Student: The target is a DUF4258 domain-containing protein from Deinococcus, possibly just one domain of it. Its sequence is MNAAFDFTTEAVLDWEIEQIHRALDQGQLLFSRHALNELFNDALTEDEALDAISFYDHVSKDFPNNEQGRAAGINFEQTVERGTLRVKVGWRGNYLVITSMIL

The starting minibinder, 85 residues long, is MASLAELVRRAYEEGKSLEELERVLARYAPGFDKFQFRRLYRLYRQGMSEERFREKLRRMMGGALSDEEVERLAEAVRRFFDRLQ

Co-folded model of the target and the binder:
């Protein structure tokens, strides 16, 4: 029940954000190996990624698209001194996971 | 109607917990997200700058507050947070 996003709408819904923020508060947001490599490569800390999720300027929903290889997820964007940090959160099984980030 | 700063000051005077303050703010601030507020508290404990603190508070409360309202709210929230430490 709580392991999915609503794909009947393009809008990111309040309960979708709340699920992610609750997981963040409870220490239950995981980083994928890919996301950890991106933190290292961009000299970002985990806290900077979590700040973008918490205090985003914009959110958007990625619909799954097998032809483009796009996984479903919610993108959180925050303008920071170094540019725009975009952090993606998606479901992997029953876990919410930070799957990528782009600076 | 009482301002958000007055509501926070009353919560402080009444000895309310963080959770109780969150319920008050959720009632009176459109779009209030208690988990954002909890993270603000954690960052405050780590030594967040006054400018960044005011900026995040303004955004959390819907963005409609004047500079004076944000300043008064920030003072009240800081006092509340200081008591919790």
């Amino acid at each position: 029940m709580n392991a999915a996003f609503d794909f009947t709408t393009e809008a990111v819904l309040d309960w979708e954000i709340e699920q992610i923020h609750r997981a963040l508060d409870q220490g239950q947001l995981l980083f994928s190996r890919h996301a950890l490599n991106e933190l290292f490569n961009d000299a970002l800390t985990e806290d900077e990624a979590l700040d973008a999720i918490s205090f985003y300027d914009h959110v958007s929903k990625d619909f799954p698209n097998n032809e483009q290889g796009r996984a479903a997820g919610i993108n959180f964007e925050q303008t920071v001194e170094r540019g725009t940090l975009r952090v993606k959160v998606g479901w992997r099984g029953n876990y919410l996971v930070i799957t990528s980030m782009i600076l | 109607m009482a301002s958000l700063a007055e509501l926070v000051r009353r919560a402080y005077e009444e000895g309310k917990s963080l959770e109780e303050l969150e319920r008050v703010l959720a009632r009176y601030a459109p779009g209030f997200d208690k988990f954002q507020f909890r993270r603000l508290y954690r960052l405050y404990r780590q030594g967040m700058s006054e400018e960044r603190f005011r900026e995040k508070l303004r955004r959390m409360m819907g963005g409609a507050l004047s500079d004076e309202e944000v300043e008064r709210l920030a003072e009240a929230v800081r006092r509340f947070f200081d008591r919790l430490q």

Where do they meet?

Tutor: Structures and outcomes here all come from prediction, with no experiment behind them. The target's site includes a helical stretch bearing Glu18, His21, Arg22 and Asp25, the acidic Asp47 and Asp51, and a segment from Ser54 through Phe55 and Tyr56 to Asp57. The binder faces it mainly with helices 3 and 4. Each mutant is compared with the incumbent, the best design so far.

Student: What does binder Gln36 to Ser do?

Tutor: Computed binding holds about level, so the incumbent stays. On helix 3, serine keeps the hydrogen bond to the target's Ser54 backbone and adds one to His21, but stops touching Phe55. Binder Arg59 also loses its bond to target Tyr56. Gains and losses may cancel.

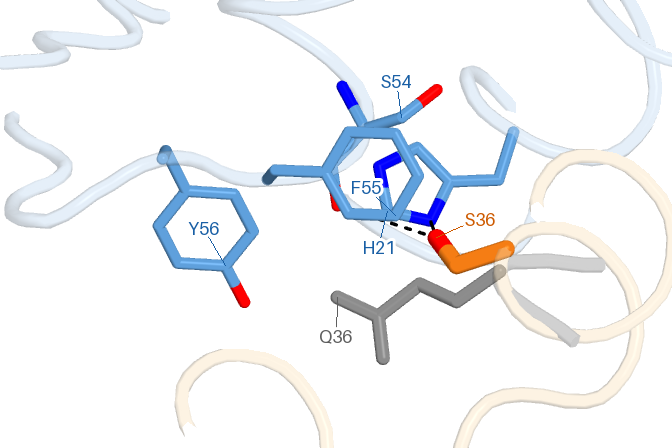
Gln36 to Ser, old side chain gray and new orange, with target His21, Ser54, Phe55 and Tyr56 in blue. In every panel, a dashed line is a polar contact in that particular model; some don't hold up in repeat predictions, and the text doesn't count them.

Student: And Asp33 to Leu, Arg39 to Met and Lys56 to Ile together?

Tutor: Computed binding goes down, and the binder has no reliable placement. In the incumbent, loop residue Asp33 hydrogen-bonds to target His21, Arg39 on helix 3 forms salt bridges with target Asp47 and Asp51, and Lys56 on helix 4 rests against target Phe55. Hydrophobic replacements cannot supply those polar bonds, though no single change can be blamed.

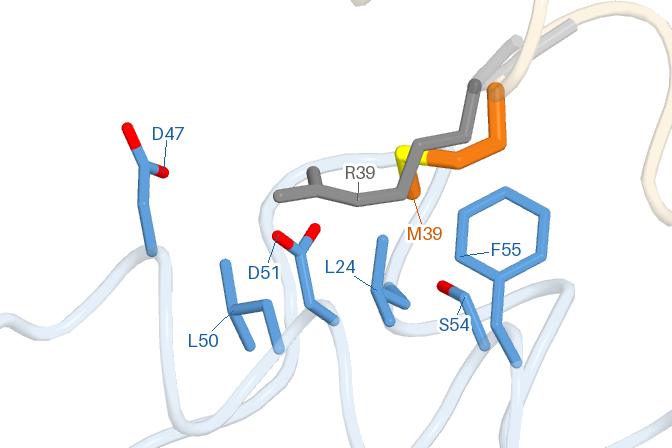
Arg39 to Met, overlaid on the earlier pose, with target Asp47, Asp51 and Phe55.

Student: How about Met48 to Ile, Arg59 to Lys and Gly63 to Arg?

Tutor: Computed binding goes up, and all three carry forward. Loop positions 48 and 63 make no lasting contact before or after. On helix 4, Lys59 keeps arginine's bonds to the target's Tyr56 backbone and Asp57, adding a bond to the Phe55 backbone and packing against Phe55 and Asp57. Binder Lys56 gains a salt bridge to target Asp51, while binder Leu43 eases off Phe55. Lysine may fit this target loop better, but its contribution is not isolated.

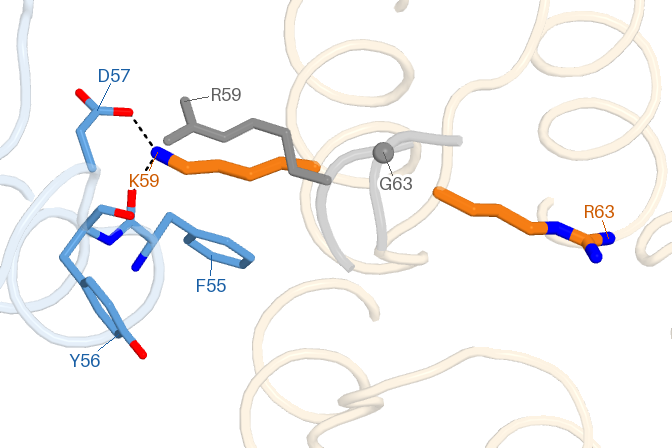
Arg59 to Lys and Gly63 to Arg, with target Phe55, Tyr56 and Asp57.

Student: What about Arg39 to Thr?

Tutor: Computed binding drops sharply, leaving the pose uncertain. Arginine pairs with the target's Asp47 and Asp51 and lies against its Leu50 and Phe55. Threonine is probably too short to span that surface.

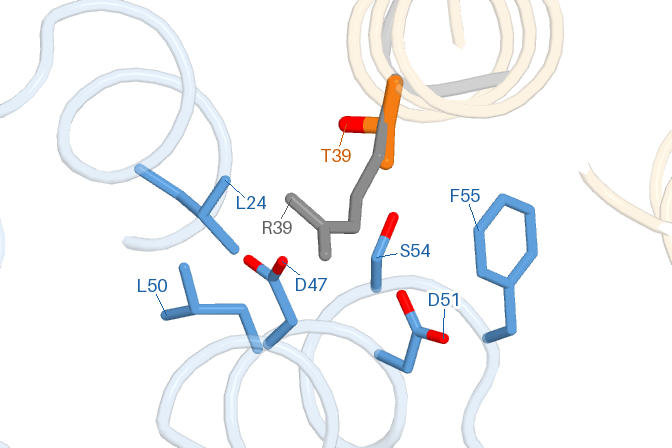
Arg39 to Thr, overlaid on the earlier pose, with target Asp47, Leu50, Asp51 and Phe55.

Student: Gln46 to Leu?

Tutor: Computed binding goes far down, with no dependable pose. Gln46, on helix 3, only grazes target Asp47, so the contacts do not explain a loss this large.

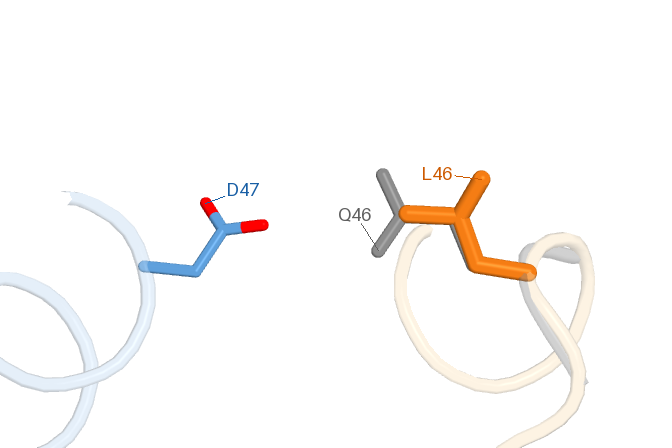
Gln46 to Leu, overlaid on the earlier pose, with target Asp47.

Student: And Leu40 to Tyr?

Tutor: Computed binding falls steeply, and the binder's placement becomes unclear. Leu40, also on helix 3, just brushes target Phe55. There may be no room for a bulky ring.

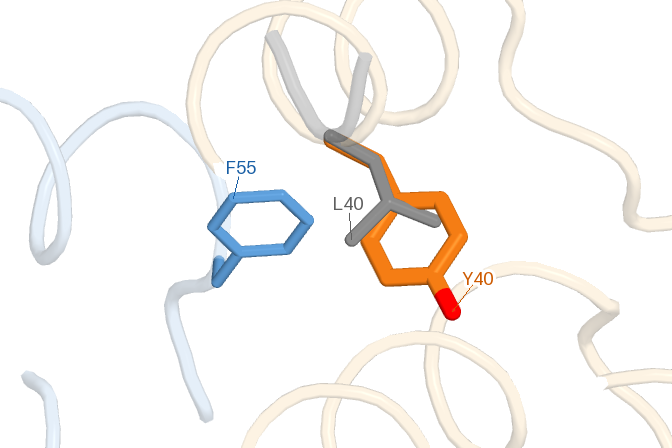
Leu40 to Tyr, overlaid on the earlier pose, with target Phe55.

Student: What does Phe35 to Tyr do?

Tutor: It raises computed binding, giving a new incumbent. This helix 3 ring still lies against target His21, Arg22 and Asp25, though no longer Glu18, and binder Met60 now meets target Phe55. A hydroxyl may suit such polar surroundings, although no hydrogen bond from it appears.

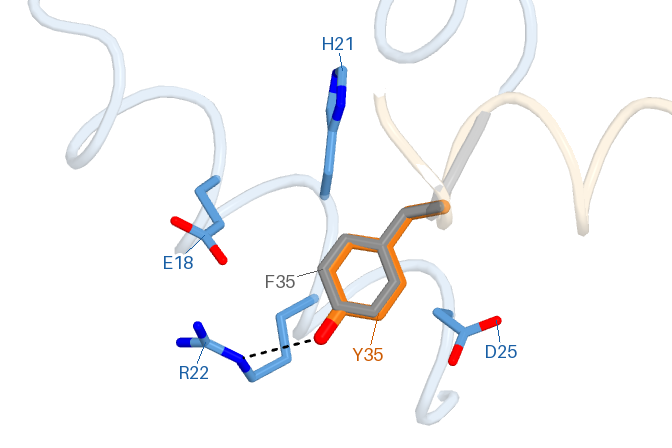
Phe35 to Tyr, with target Glu18, His21, Arg22 and Asp25.

Student: Leu43 to Phe?

Tutor: Computed binding goes down heavily, and no trustworthy pose emerges. From helix 3, leucine only skims target Asp51 and Phe55. A larger, rigid side chain might crowd them.

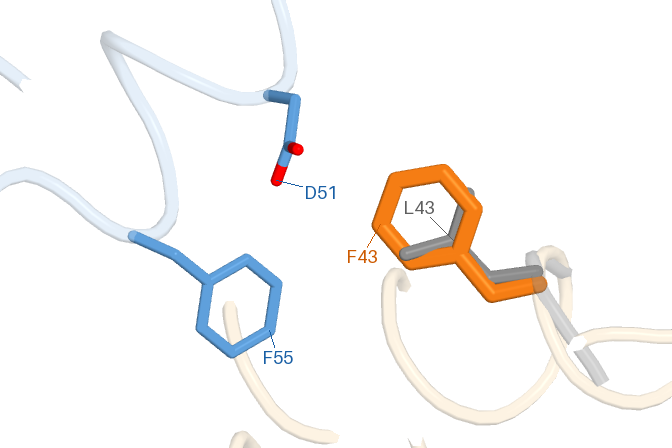
Leu43 to Phe, with target Asp51 and Phe55.

Student: How does the mutant with Asp33 to Gln, Tyr35 to Met and Lys59 to Arg fare?

Tutor: Its computed binding is far lower and its pose unresolved. The changes put at risk Asp33's bond to target His21, the ring's packing on the target helix, and lysine's hold on the target loop. Their effects cannot be separated.

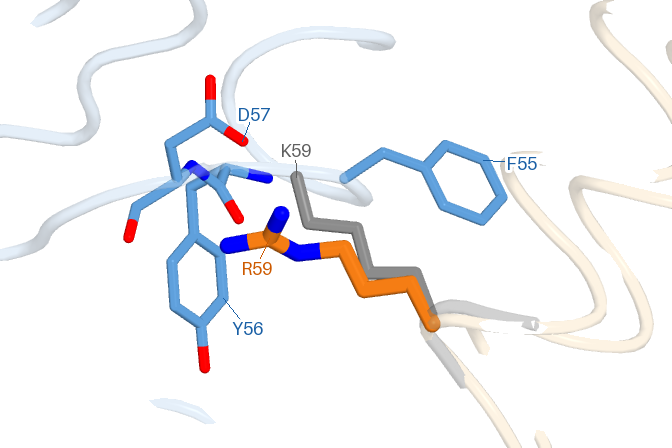
Lys59 to Arg, overlaid on the earlier pose, with target Phe55, Tyr56 and Asp57.

Student: And Arg42 to Ile, Lys59 to Ile and Met60 to Gln?

Tutor: Computed binding plunges, without a settled pose. Arg42, on helix 3, has only marginal contact with target Asp47. Isoleucine cannot reproduce Lys59's side-chain bonds to the target loop, and glutamine is a more polar neighbour for target Phe55 than methionine. Any of these could contribute.

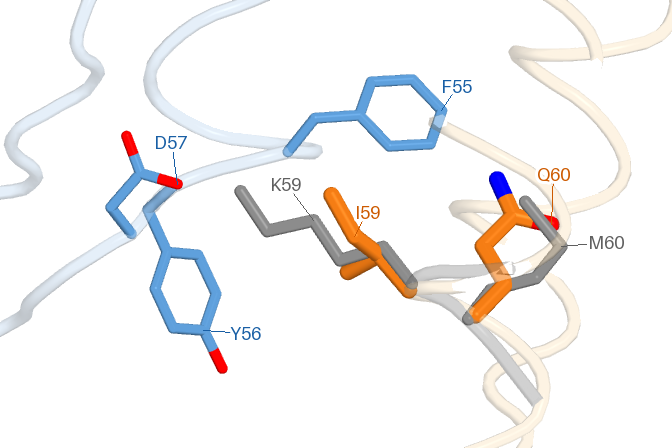
Lys59 to Ile and Met60 to Gln, overlaid on the earlier pose, with target Phe55, Tyr56 and Asp57.

Student: What about Met60 to Ile?

Tutor: Computed binding rises, and this mutant becomes the incumbent. Both side chains reach target Phe55 from helix 4, but now binder Lys59 presses on that ring too, and binder Arg42 forms a salt bridge with target Asp25. The less flexible isoleucine may seat the interface better.

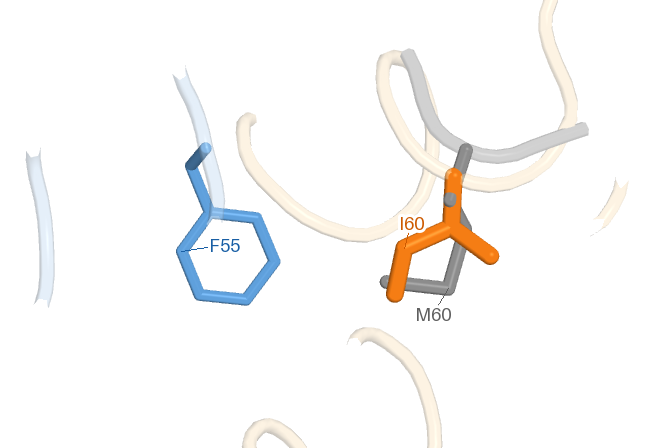
Met60 to Ile, with target Phe55.

Student: Lys56 to Glu?

Tutor: That sends computed binding far down, with the pose in doubt. Lysine pairs with target Asp51 and leans on target Phe55. Glutamate would probably repel the aspartate.

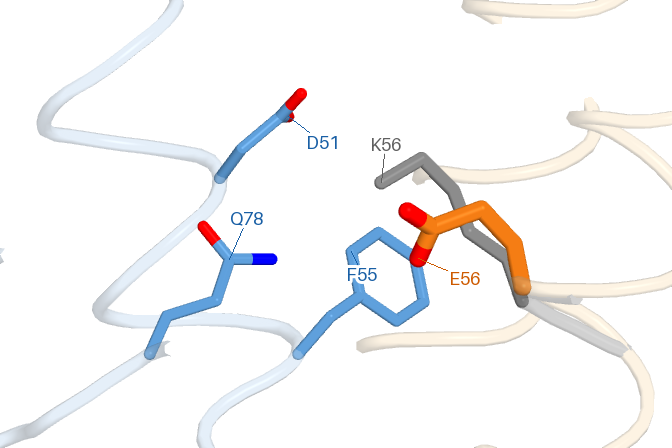
Lys56 to Glu, overlaid on the earlier pose, with target Asp51, Phe55 and Gln78.

Student: How about Tyr35 to Leu, Arg39 to Lys and Arg42 to Asp?

Tutor: Computed binding falls a long way, and no clear pose remains. Position 35 loses its ring, position 39 has less reach toward target Asp47 and Asp51, and position 42 turns negative beside target Asp25. Each is a plausible cause.

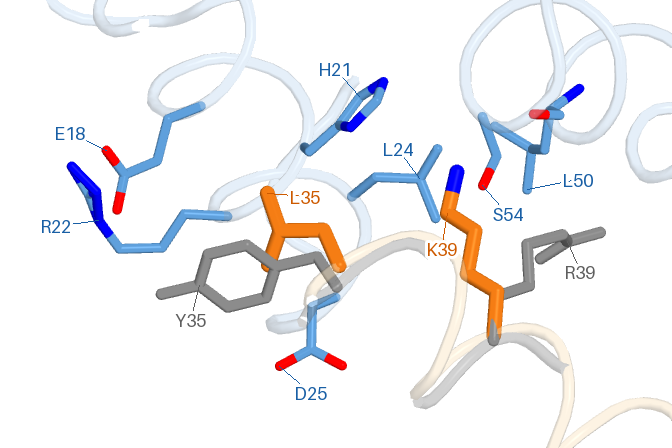
Arg39 to Lys and Tyr35 to Leu, overlaid on the earlier pose, with target His21, Arg22, Asp25 and Leu50.

Student: And Leu40 to Phe?

Tutor: Computed binding goes down sharply, with no reliable placement. Leucine hardly meets target Phe55, yet both aromatic replacements fare badly, which suggests a problem of bulk or shape more than tyrosine's hydroxyl.

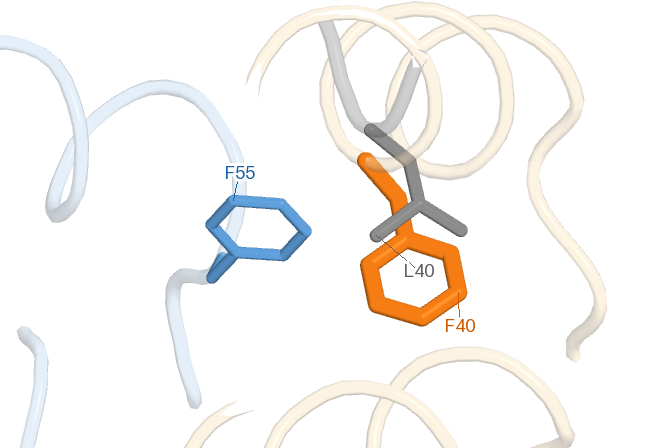
Leu40 to Phe, with target Phe55.

Student: What do Tyr35 to Val, Arg42 to Ser and Ile60 to Met do?

Tutor: They lower computed binding, and the binder shifts. Val35 sits against target Asp14 and Ile17, away from tyrosine's patch. Ser42 hydrogen-bonds to target Asp25 in place of the salt bridge, and Met60 still touches target Phe55. Binder Asp33 and Gln36 trade their bonds to target His21 and Ser54 for target Tyr56, while binder Arg38 loses its bridge to Asp25. The ring may help hold the alignment, though it is not the only change.

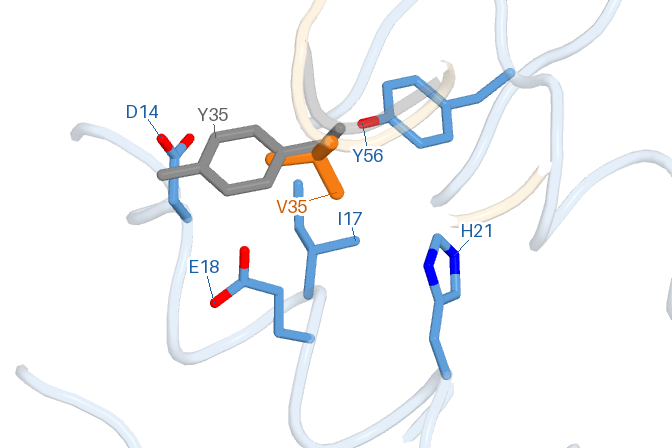
Tyr35 to Val, the old binder overlaid on the new pose, with target Asp14, Ile17, Glu18, His21 and Tyr56.

Student: Lys56 to Ser?

Tutor: Computed binding drops steeply, and the pose is uncertain. Serine brings no repelling charge, so simply losing lysine's contacts with target Asp51 and Phe55 seems costly.

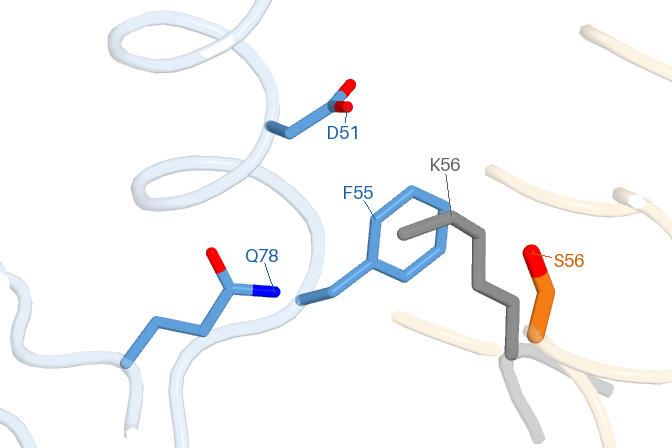
Lys56 to Ser, with target Asp51, Phe55 and Gln78.

Student: And Arg39 to Trp?

Tutor: Computed binding goes up, and the change is kept. Arginine's salt bridges to target Asp47 and Asp51 disappear, as does binder Arg42's to target Asp25. Tryptophan instead spreads across the target's Leu24, Leu50, Asp51, Ser54 and Phe55, and hydrogen-bonds to Asp51. Taken with threonine's result, this suggests that size and a hydrogen-bond donor matter more here than charge.

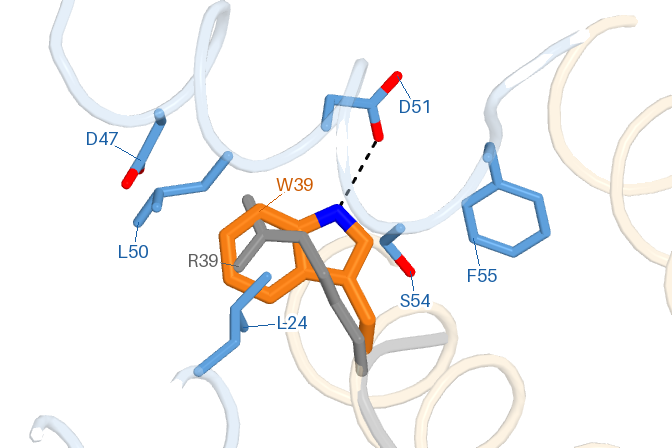
Arg39 to Trp, with target Leu24, Asp47, Leu50, Asp51, Ser54 and Phe55.

Student: What about Tyr35 to Phe?

Tutor: Computed binding goes far down, so tyrosine stays. Phenylalanine keeps target His21, Arg22 and Asp25 but loses Glu18. That hardly explains the drop, since tyrosine's earlier gain also comes with losing Glu18. Both comparisons favor the hydroxyl, for reasons the contacts leave open.

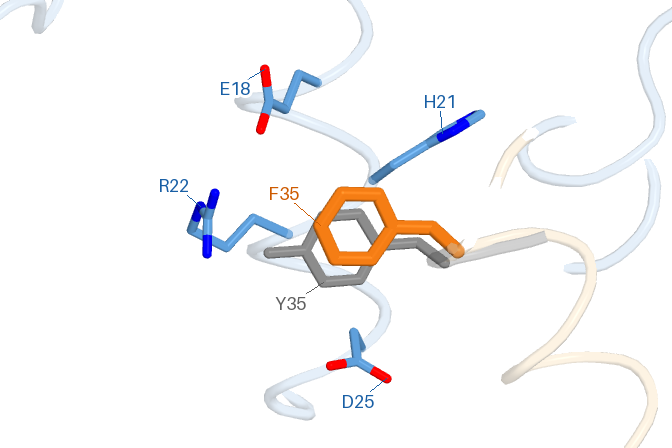
Tyr35 to Phe, with target Glu18, His21, Arg22 and Asp25.

Student: Which design is best overall?

Tutor: The incumbent carrying Tyr35, Trp39, Ile48, Lys59, Ile60 and Arg63, whose computed binding is far above the starting design's. Its sequence is MASLAELVRRAYEEGKSLEELERVLARYAPGFDKYQFRWLYRLYRQGISEERFREKLRKIMGRALSDEEVERLAEAVRRFFDRLQ

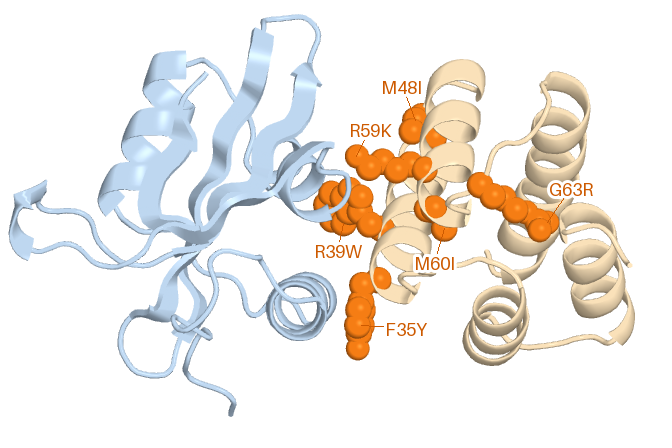
The final complex, target pale blue and binder pale orange, with side chains that differ from the start as orange spheres.

Student: So what does this target want from a binder?

Tutor: On helix 3, the predictions favor tyrosine at 35 against the target's polar helix, and tryptophan at 39 covering target Leu24, Leu50 and Phe55 while bonding to Asp51. On helix 4, they favor surrounding target Phe55 with isoleucine at 60 and lysines at 56 and 59, which also pair with target Asp51 and Asp57. Binder Asp33, Gln36, Arg38 and Arg42 add polar links to target His21, Ser54, Asp25 and Asp47 respectively, with serine tolerated at 36. The predictions argue against aromatic rings at binder positions 40 and 43, leucine at 46, a small residue at 39, a short or acidic one at 56, and removing the hydroxyl at 35.